The binder studied here covers a mixed surface on a Nudix hydrolase domain-containing protein from Actinomycetes: strands rich in hydrophobic residues, the loops around them, and helices lined with glutamates.

Target sequence: MHSSTSPRLRAGVRALVLDEQDRVLLCRFTFDKLDQGPIVVWATPGGGVEPGESMLDALRRELAEEIGLALPDDPPHVWHQEVVRQGHITGYDGVVNDIFLVRTASFTPRGAMTDEELAEEHISGFRWWTQQELTEYRGGDLFAPRALPAMLTTLLAQGPPATPTPTGL

Starting binder, a 68-residue minibinder: MLTEEELDEKIEWAKEKRKEILEKIKETASMEATEETIDDLRYDIQMYLNFARLVRRLRKAREEVRRQ

Folding the sequences together gives this model.
């Protein structure tokens, strides 16, 4: 029997950005699906944690770059995603993302990334979603994580958990 | 602090990873949609974005080193 090593997971941070009406800000990612039109995924803002960088430093940097949001205080850590998925990219066996609740006044997203830089990362826009829009959505776009509407409903009803809630893809 | 040479190496490595996962996204997106292939796509997109952002950030760090 060959021994195994611990999985190498790519670390990231994300934000559940809620406004004063409990709308959530999501990034729209668009990829062409050859003969079936584009695939659209709505995901929380965020990105990778760099070596030597804390999770909160990474989150502050990513929010400023993507949406122009400054974090004055340390936000609650509400969700934890840890996913092992081998065979997708050499050198990595999965991802770990930590998701923080960020409350703010509503604003128009405009970060340090230019429209050209956003487009190069397949970011085609940003949208504030109401809780009703999320729960009633029946279209072909995807949410990441998949359970985002249900988990957000729970978070709003119960408040931040004592320990971060696990989430899937 | 990384040297310019170390940053050059990291940039090329990150570009290779970005390219690799983008090709995986194209492959996954062409498959029949199932719960599993859609989750694979969610995963691949996250990995792509991490490396795309890393390339951009490393280039900025290299420009900072070049100015000093």
């Amino acid at each position: 029997m060959h021994s195994s090593t611990s999985p190498r997971l790519r670390a990231g941070v994300r934000a559940l950005v809620l406004d004063e009406q409990d709308r959530v800000l999501l990034c729209r990612f668009t990829f062409d699906k050859l003969d079936q039109g584009p695939i659209v995924v709505w995901a929380t803002p965020g990105g990778g944690v760099e070596p030597g960088e804390s999770m909160l430093d990474a989150l502050r940097r990513e929010l400023a770059e993507e949406i122009g949001l400054a974090l004055p205080d340390d936000p609650p850590h509400v969700w934890h995603q840890e996913v092992v998925r081998q065979g997708h990219i050499t050198g990595y066996d999965g991802v770990v993302n930590d998701i923080f609740l960020v409350r703010t006044a509503s604003f128009t997203p405009r970060g340090a990334m230019t429209d050209e830089e956003l487009a190069e990362e397949h970011i085609s826009g940003f949208r504030w979603w109401t809780q009703q829009e999320l729960t009633e959505y029946r279209g072909g776009d995807l949410f990441a994580p998949r359970a985002l509407p249900a988990m957000l409903t729970t978070l709003l009803a119960q408040g931040p958990p004592a320990t971060p809630t696990p989430t899937g893809l | 602090m990384l040297t310019e040479e170390e940053l050059d190496e990291k940039i090329e490595w990150a570009k290779e990873k970005r390219k690799e996962i983008l090709e995986k996204i194209k492959e996954t997106a062409s498959m029949e949609a199932t719960e599993e292939t859609i989750d694979d796509l969610r995963y691949d997109i996250q990995m792509y974005l991490n490396f795309a952002r890393l390339v951009r950030r490393l280039r900025k760090a290299r420009e900072e080193v070049r100015r000093q």

All structures and binding outcomes here come from computer prediction, and none has been measured in an experiment. Each design makes one substitution in the template, meaning the best binder so far. Substituted residues belong to the binder, and their contact partners belong to the target.

What does Glu20Trp, in the first helix of the starting binder, do to binding?

Result: Computed binding is about unchanged, and the template stays. Glu20 hydrogen bonds to the side chain and backbone of the target's Thr90 and touches Ile89. Tryptophan keeps only the Ile89 contact, so those hydrogen bonds seem dispensable, or else the large ring makes up for them.

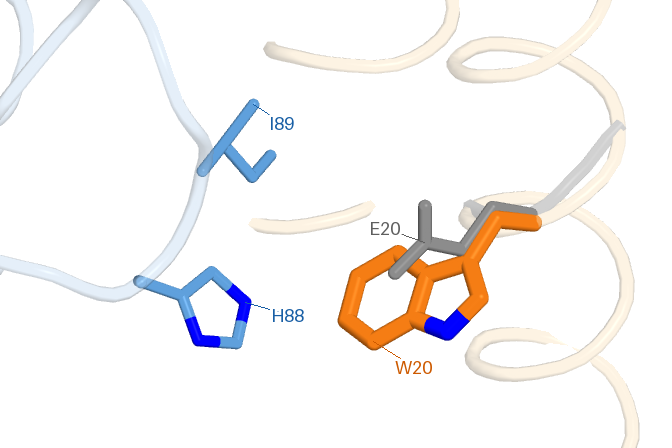
Glu20Trp near the target's His88 and Ile89, with the old binder laid onto the new pose; in all close-ups the old side chain is gray, the new one orange and target residues blue. Dashes in these pictures mark polar contacts in a single prediction; some don't hold up in repeat predictions, and the text doesn't count them.

How does Lys24Arg, one turn along the same helix, fare?

Result: It is predicted to be harmless, but is not adopted. Lysine rests against the target's His88. Arginine does too, and adds hydrogen bonds to that residue's side chain and backbone, which bring no evident gain.

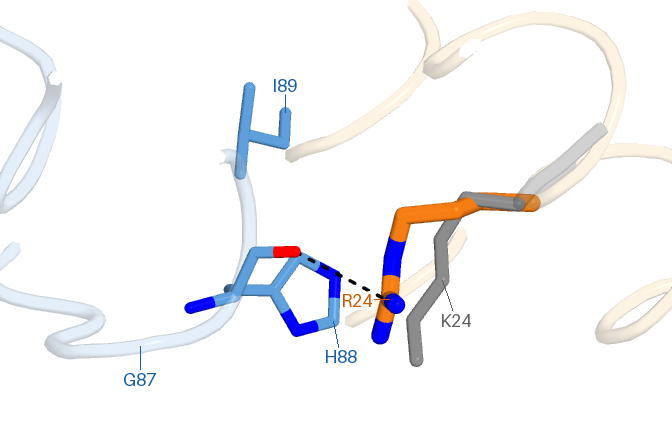
Lys24Arg beside the target's Gly87, His88 and Ile89.

What follows from Leu49Phe, in the middle of the second helix?

Result: This design scores above the template and replaces it. Leucine touches the target's Phe29 and Glu121. Phenylalanine keeps Phe29, leaves Glu121, and reaches Gly46, Gly47 and Ile123. The larger, flat ring probably fills this largely nonpolar space more completely, since glycines leave room for close approach to the backbone.

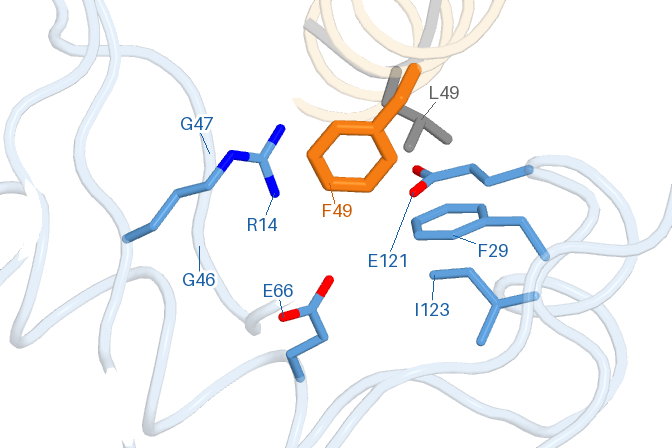
Leu49Phe among target residues including Phe29, Gly46, Gly47 and Ile123.

With Phe49 in place, what is the effect of Ala52Gly in the second helix?

Result: It is computed to be unfavorable, so Ala52 stays. Alanine's methyl group sits against the target's Glu121, which glycine scarcely reaches. Glycine also tends to destabilize helices, and either effect could account for the drop.

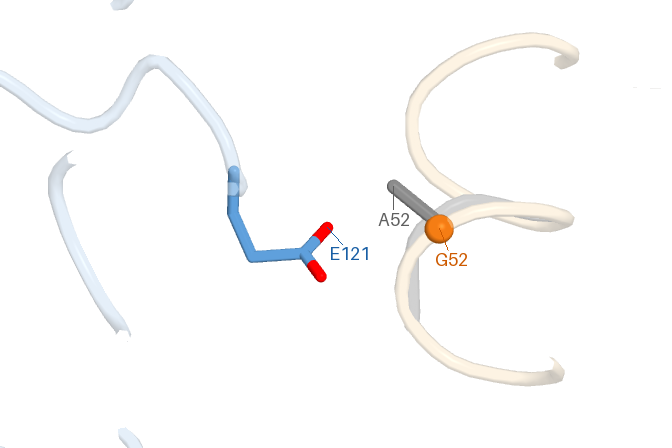
Ala52Gly next to the target's Glu121.

How does the second helix take Gln46Arg?

Result: Computed binding goes down, and the substitution is dropped. Glutamine hydrogen bonds to the target's Asn97 and lies against Val95. Arginine gives up both, bonds to the backbone of Ala144, and presses against Arg14. Placing one positive charge beside another is a likely cost at a site that a neutral amide suits.

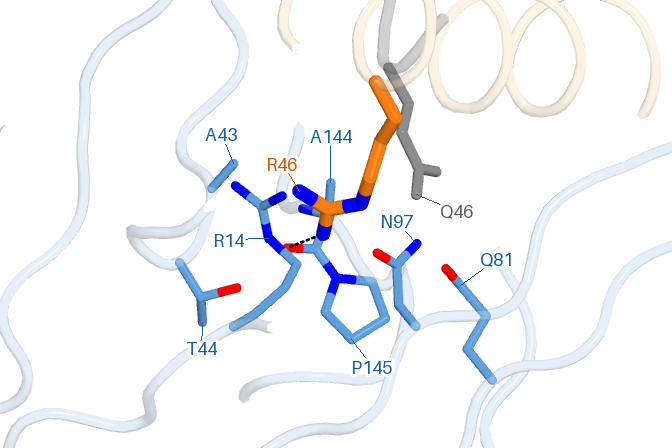
Gln46Arg among target residues including Arg14, Asn97 and Ala144.

What happens with Lys24Gly in the first helix?

Result: It is expected to reduce affinity, and lysine is retained. In this template Lys24 lies across the target's His88 and Ile89, whereas glycine makes no lasting contact. Since arginine is tolerated, the position seems to need a side chain that reaches this loop, though glycine may also loosen the helix.

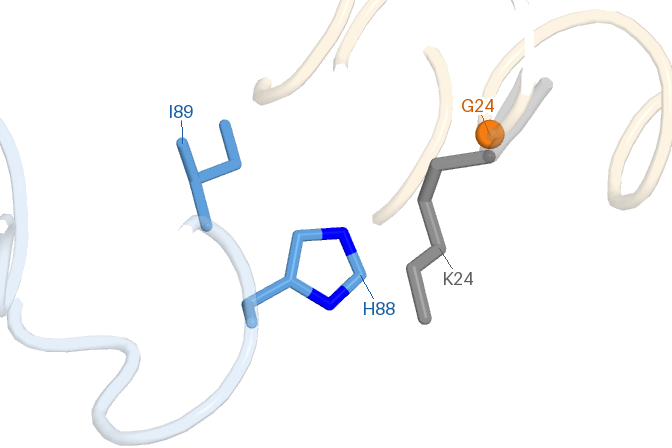
Lys24Gly by the target's His88 and Ile89.

What does the charge reversal Arg57Glu do, late in the second helix?

Result: The design scores below the template and is set aside. Arg57 forms a salt bridge with the target's Glu50 while sitting near the like-charged Arg61. Glutamate pairs with Arg61 instead and loses Glu50. A negative charge may be a poor match for a neighborhood that also holds the target's Glu53 and Glu62.

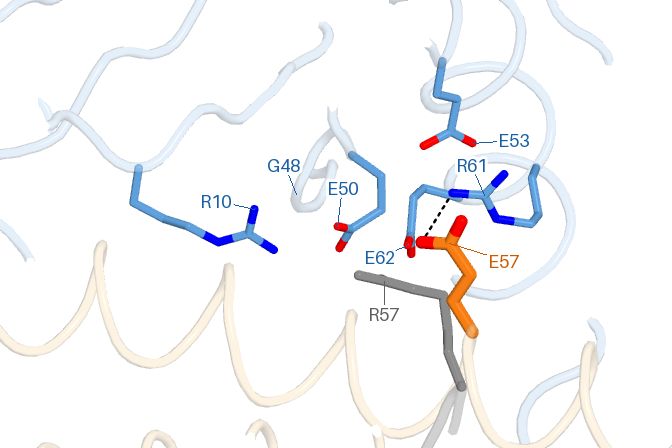
Arg57Glu near target residues including Glu50, Glu53, Arg61 and Glu62.

How does Met31Leu, in the loop between the binder's helices, affect binding?

Result: The substitution is computed to be neutral, and the template is unchanged. Neither side chain makes a sustained contact with the target, which fits the lack of effect.

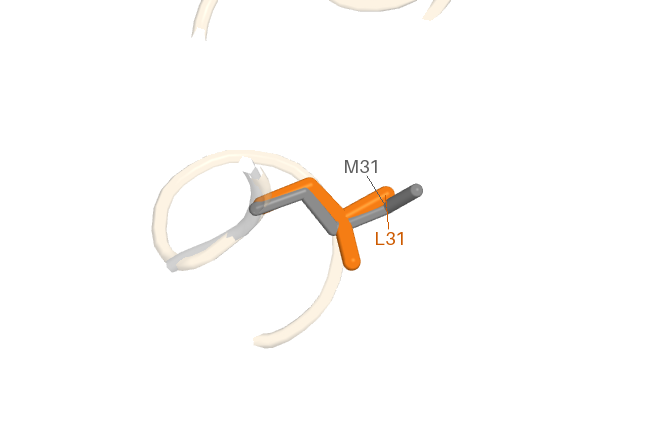
Met31Leu, with no target residue close enough to be drawn.

What comes of Ile21Thr in the first helix?

Result: It scores level with the template and is not carried forward. Both residues touch the target's Ile89. Threonine is smaller and more polar, but it branches as isoleucine does, and its methyl group may be enough for this contact.

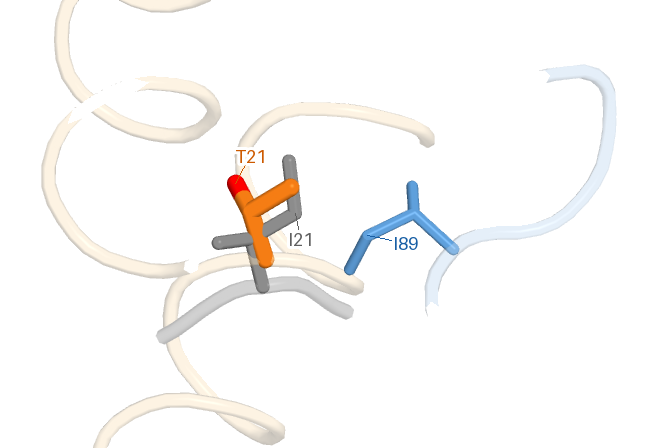
Ile21Thr beside the target's Ile89.

How does Arg57Tyr compare with the template?

Result: Computed binding holds about steady, and arginine stays. Tyrosine lies against the target's Glu50 and Arg61, with neither the salt bridge nor the like-charge pairing. A positive charge thus appears optional here. The earlier loss with glutamate may reflect its negative charge or its lost packing against Glu50.

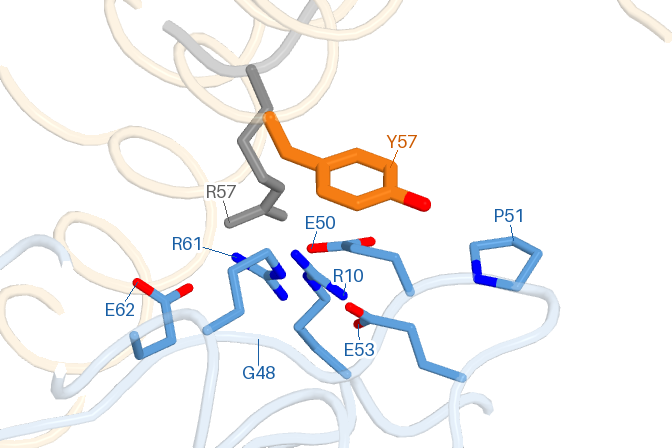
Arg57Tyr near target residues including Glu50 and Arg61.

What is the effect of Arg56Ile, the neighboring position?

Result: This one is predicted to be harmful and is discarded. Arg56 forms salt bridges with the target's Glu65 and Glu117 and touches Met113. Isoleucine keeps only a nonpolar contact with Glu117. The binder's Arg53 and Lys60 pick up salt bridges to those glutamates, but apparently cannot replace a long, positive side chain at this position.

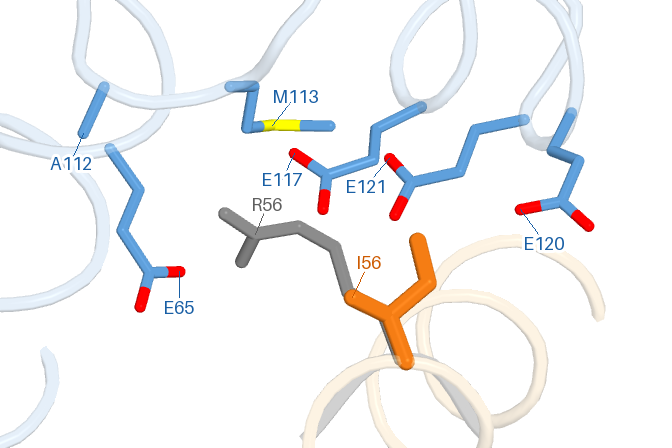
Arg56Ile facing target residues including Glu65, Met113 and Glu117.

And what of Arg53Ile, one helical turn earlier?

Result: Predicted affinity is about the same, so the template stands. Arg53 forms salt bridges with the target's Glu62, Glu66 and Glu121. Isoleucine loses them all but fits against Glu62, Met113 and Glu121, while the binder's Arg18 gains a salt bridge to Glu121. That may compensate, though the contacts do not fully explain why this arginine is easier to replace than Arg56.

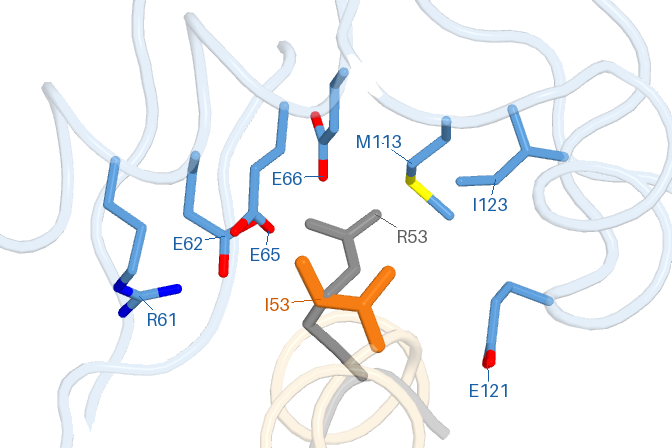
Arg53Ile among target residues including Glu62, Glu66, Met113 and Glu121.

How does Arg42Gln, early in the second helix, fare?

Result: It is computed to be unfavorable and is left behind. Arg42 hydrogen bonds to the backbone of the target's Phe143 and lies along Ala144, Leu169 and the like-charged Arg146. Glutamine keeps the hydrogen bond and the Arg146 contact and gains Leu142, but loses Ala144 and Leu169. Removing the repulsion is evidently not enough, perhaps because the shorter side chain covers less surface.

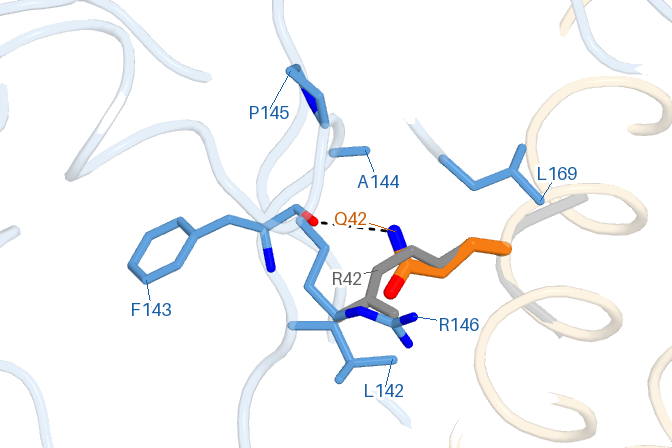
Arg42Gln near target residues including Leu142, Phe143, Arg146 and Leu169.

What does Tyr43Thr do at the next position?

Result: Computed binding falls, and Tyr43 is kept. The tyrosine nestles among the target's Arg85, His88, Ile89, Gly94, Val95 and Leu169, and hydrogen bonds to the Gly94 backbone. Threonine reaches only Val83 and Val95. The loss probably comes from leaving much of this pocket empty, along with the missing hydrogen bond.

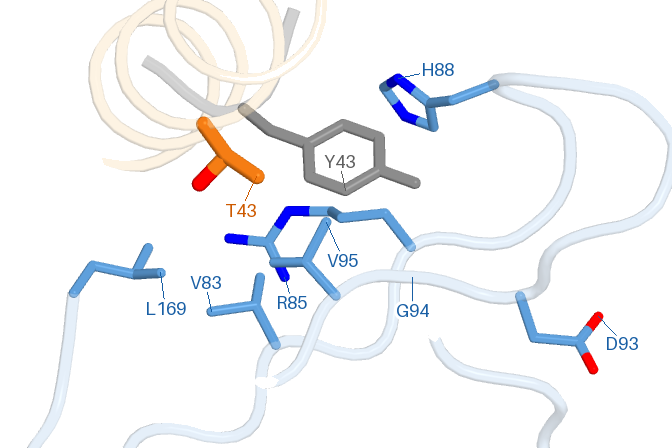
Tyr43Thr among target residues including Val83, Arg85, His88, Gly94 and Val95.

What happens with Arg42Tyr?

Result: It is expected to enhance affinity, and this design becomes the template. Tyrosine keeps arginine's hydrogen bond to the target's Phe143 backbone and its contacts with Arg146 and Leu169, trading Ala144 for Leu142. Like glutamine it removes the charge beside Arg146, but it still reaches Leu169. The comparison suggests that the site favors bulk and neutrality together.

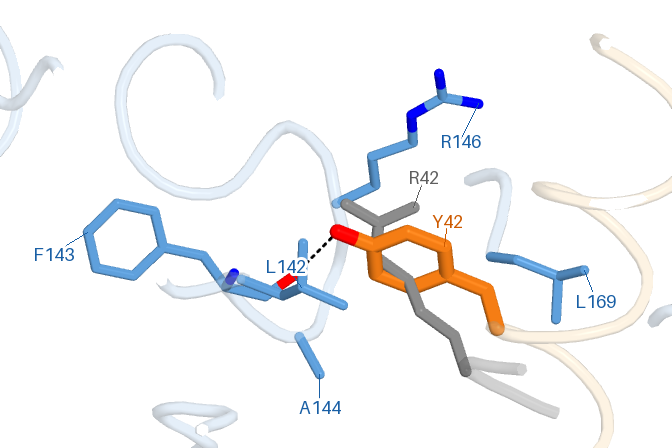
Arg42Tyr near target residues including Leu142, Phe143, Arg146 and Leu169.

On the template carrying Tyr42 and Phe49, how does Ile25Val in the first helix do?

Result: The design scores below the template and is not kept. Isoleucine touches the target's Phe31, whereas valine, one carbon shorter, has no stable partner. Nearby, the binder's Lys26 and Ser30 also lose their hold on the target loop from Asp32 to Leu34, suggesting that this small hydrophobic contact helps seat the end of the helix.

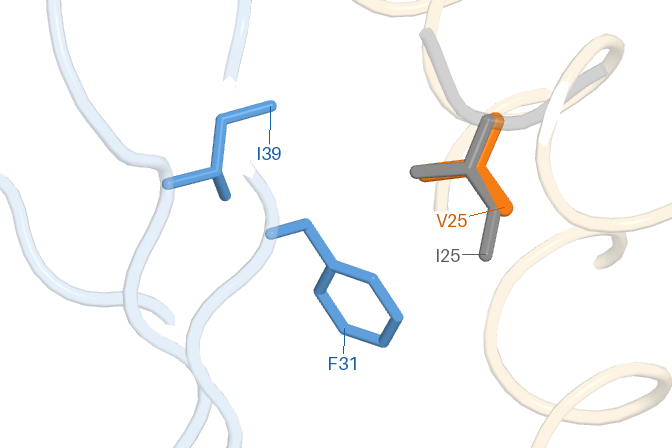
Ile25Val beside the target's Phe31 and Ile39.

The best design overall is the starting binder with Arg42Tyr + Leu49Phe. It scores far above the start, and its interface is predicted with confidence. In this model Phe49 still meets the target's Phe29, but its other neighbors are Arg14, Ala43 and Ala144, so the ring's exact placement is less certain than its predicted benefit.

Final sequence: MLTEEELDEKIEWAKEKRKEILEKIKETASMEATEETIDDLYYDIQMYFNFARLVRRLRKAREEVRRQ

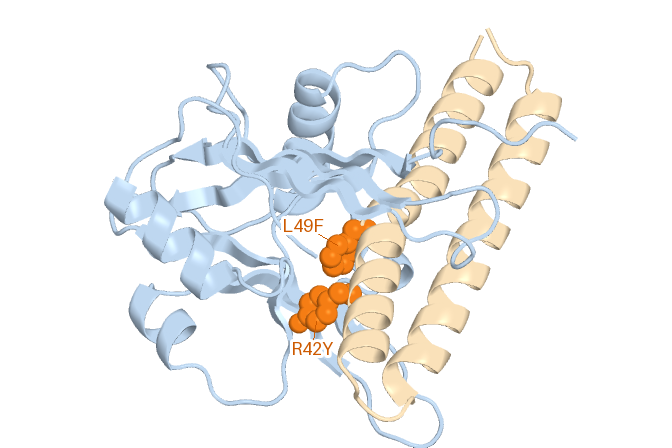
The whole final complex, with the target pale blue, the binder pale orange and the side chains that differ from the start as orange spheres.

For this target, the predictions favor large aromatic side chains along the binder's second helix: tyrosine at 42 against the target's Leu142, Arg146 and Leu169, tyrosine at 43 in the pocket by His88 and Gly94, and phenylalanine at 49 against Phe29. They also favor a neutral hydrogen bonder at 46 for the target's Asn97, alanine over glycine at 52, and arginine at 56 for the target's Glu65 and Glu117. On the first helix, they favor a long side chain at 24 to reach the target's His88, and isoleucine at 25 to reach Phe31.

Binder positions 20, 21, 31 and 53 tolerate the substitutions tried, and 57 accepts tyrosine. The predictions argue against glycine at 24 or 52, smaller side chains at 25, 42, 43 or 56, a positive charge at 46 beside the target's Arg14, and a negative charge at 57.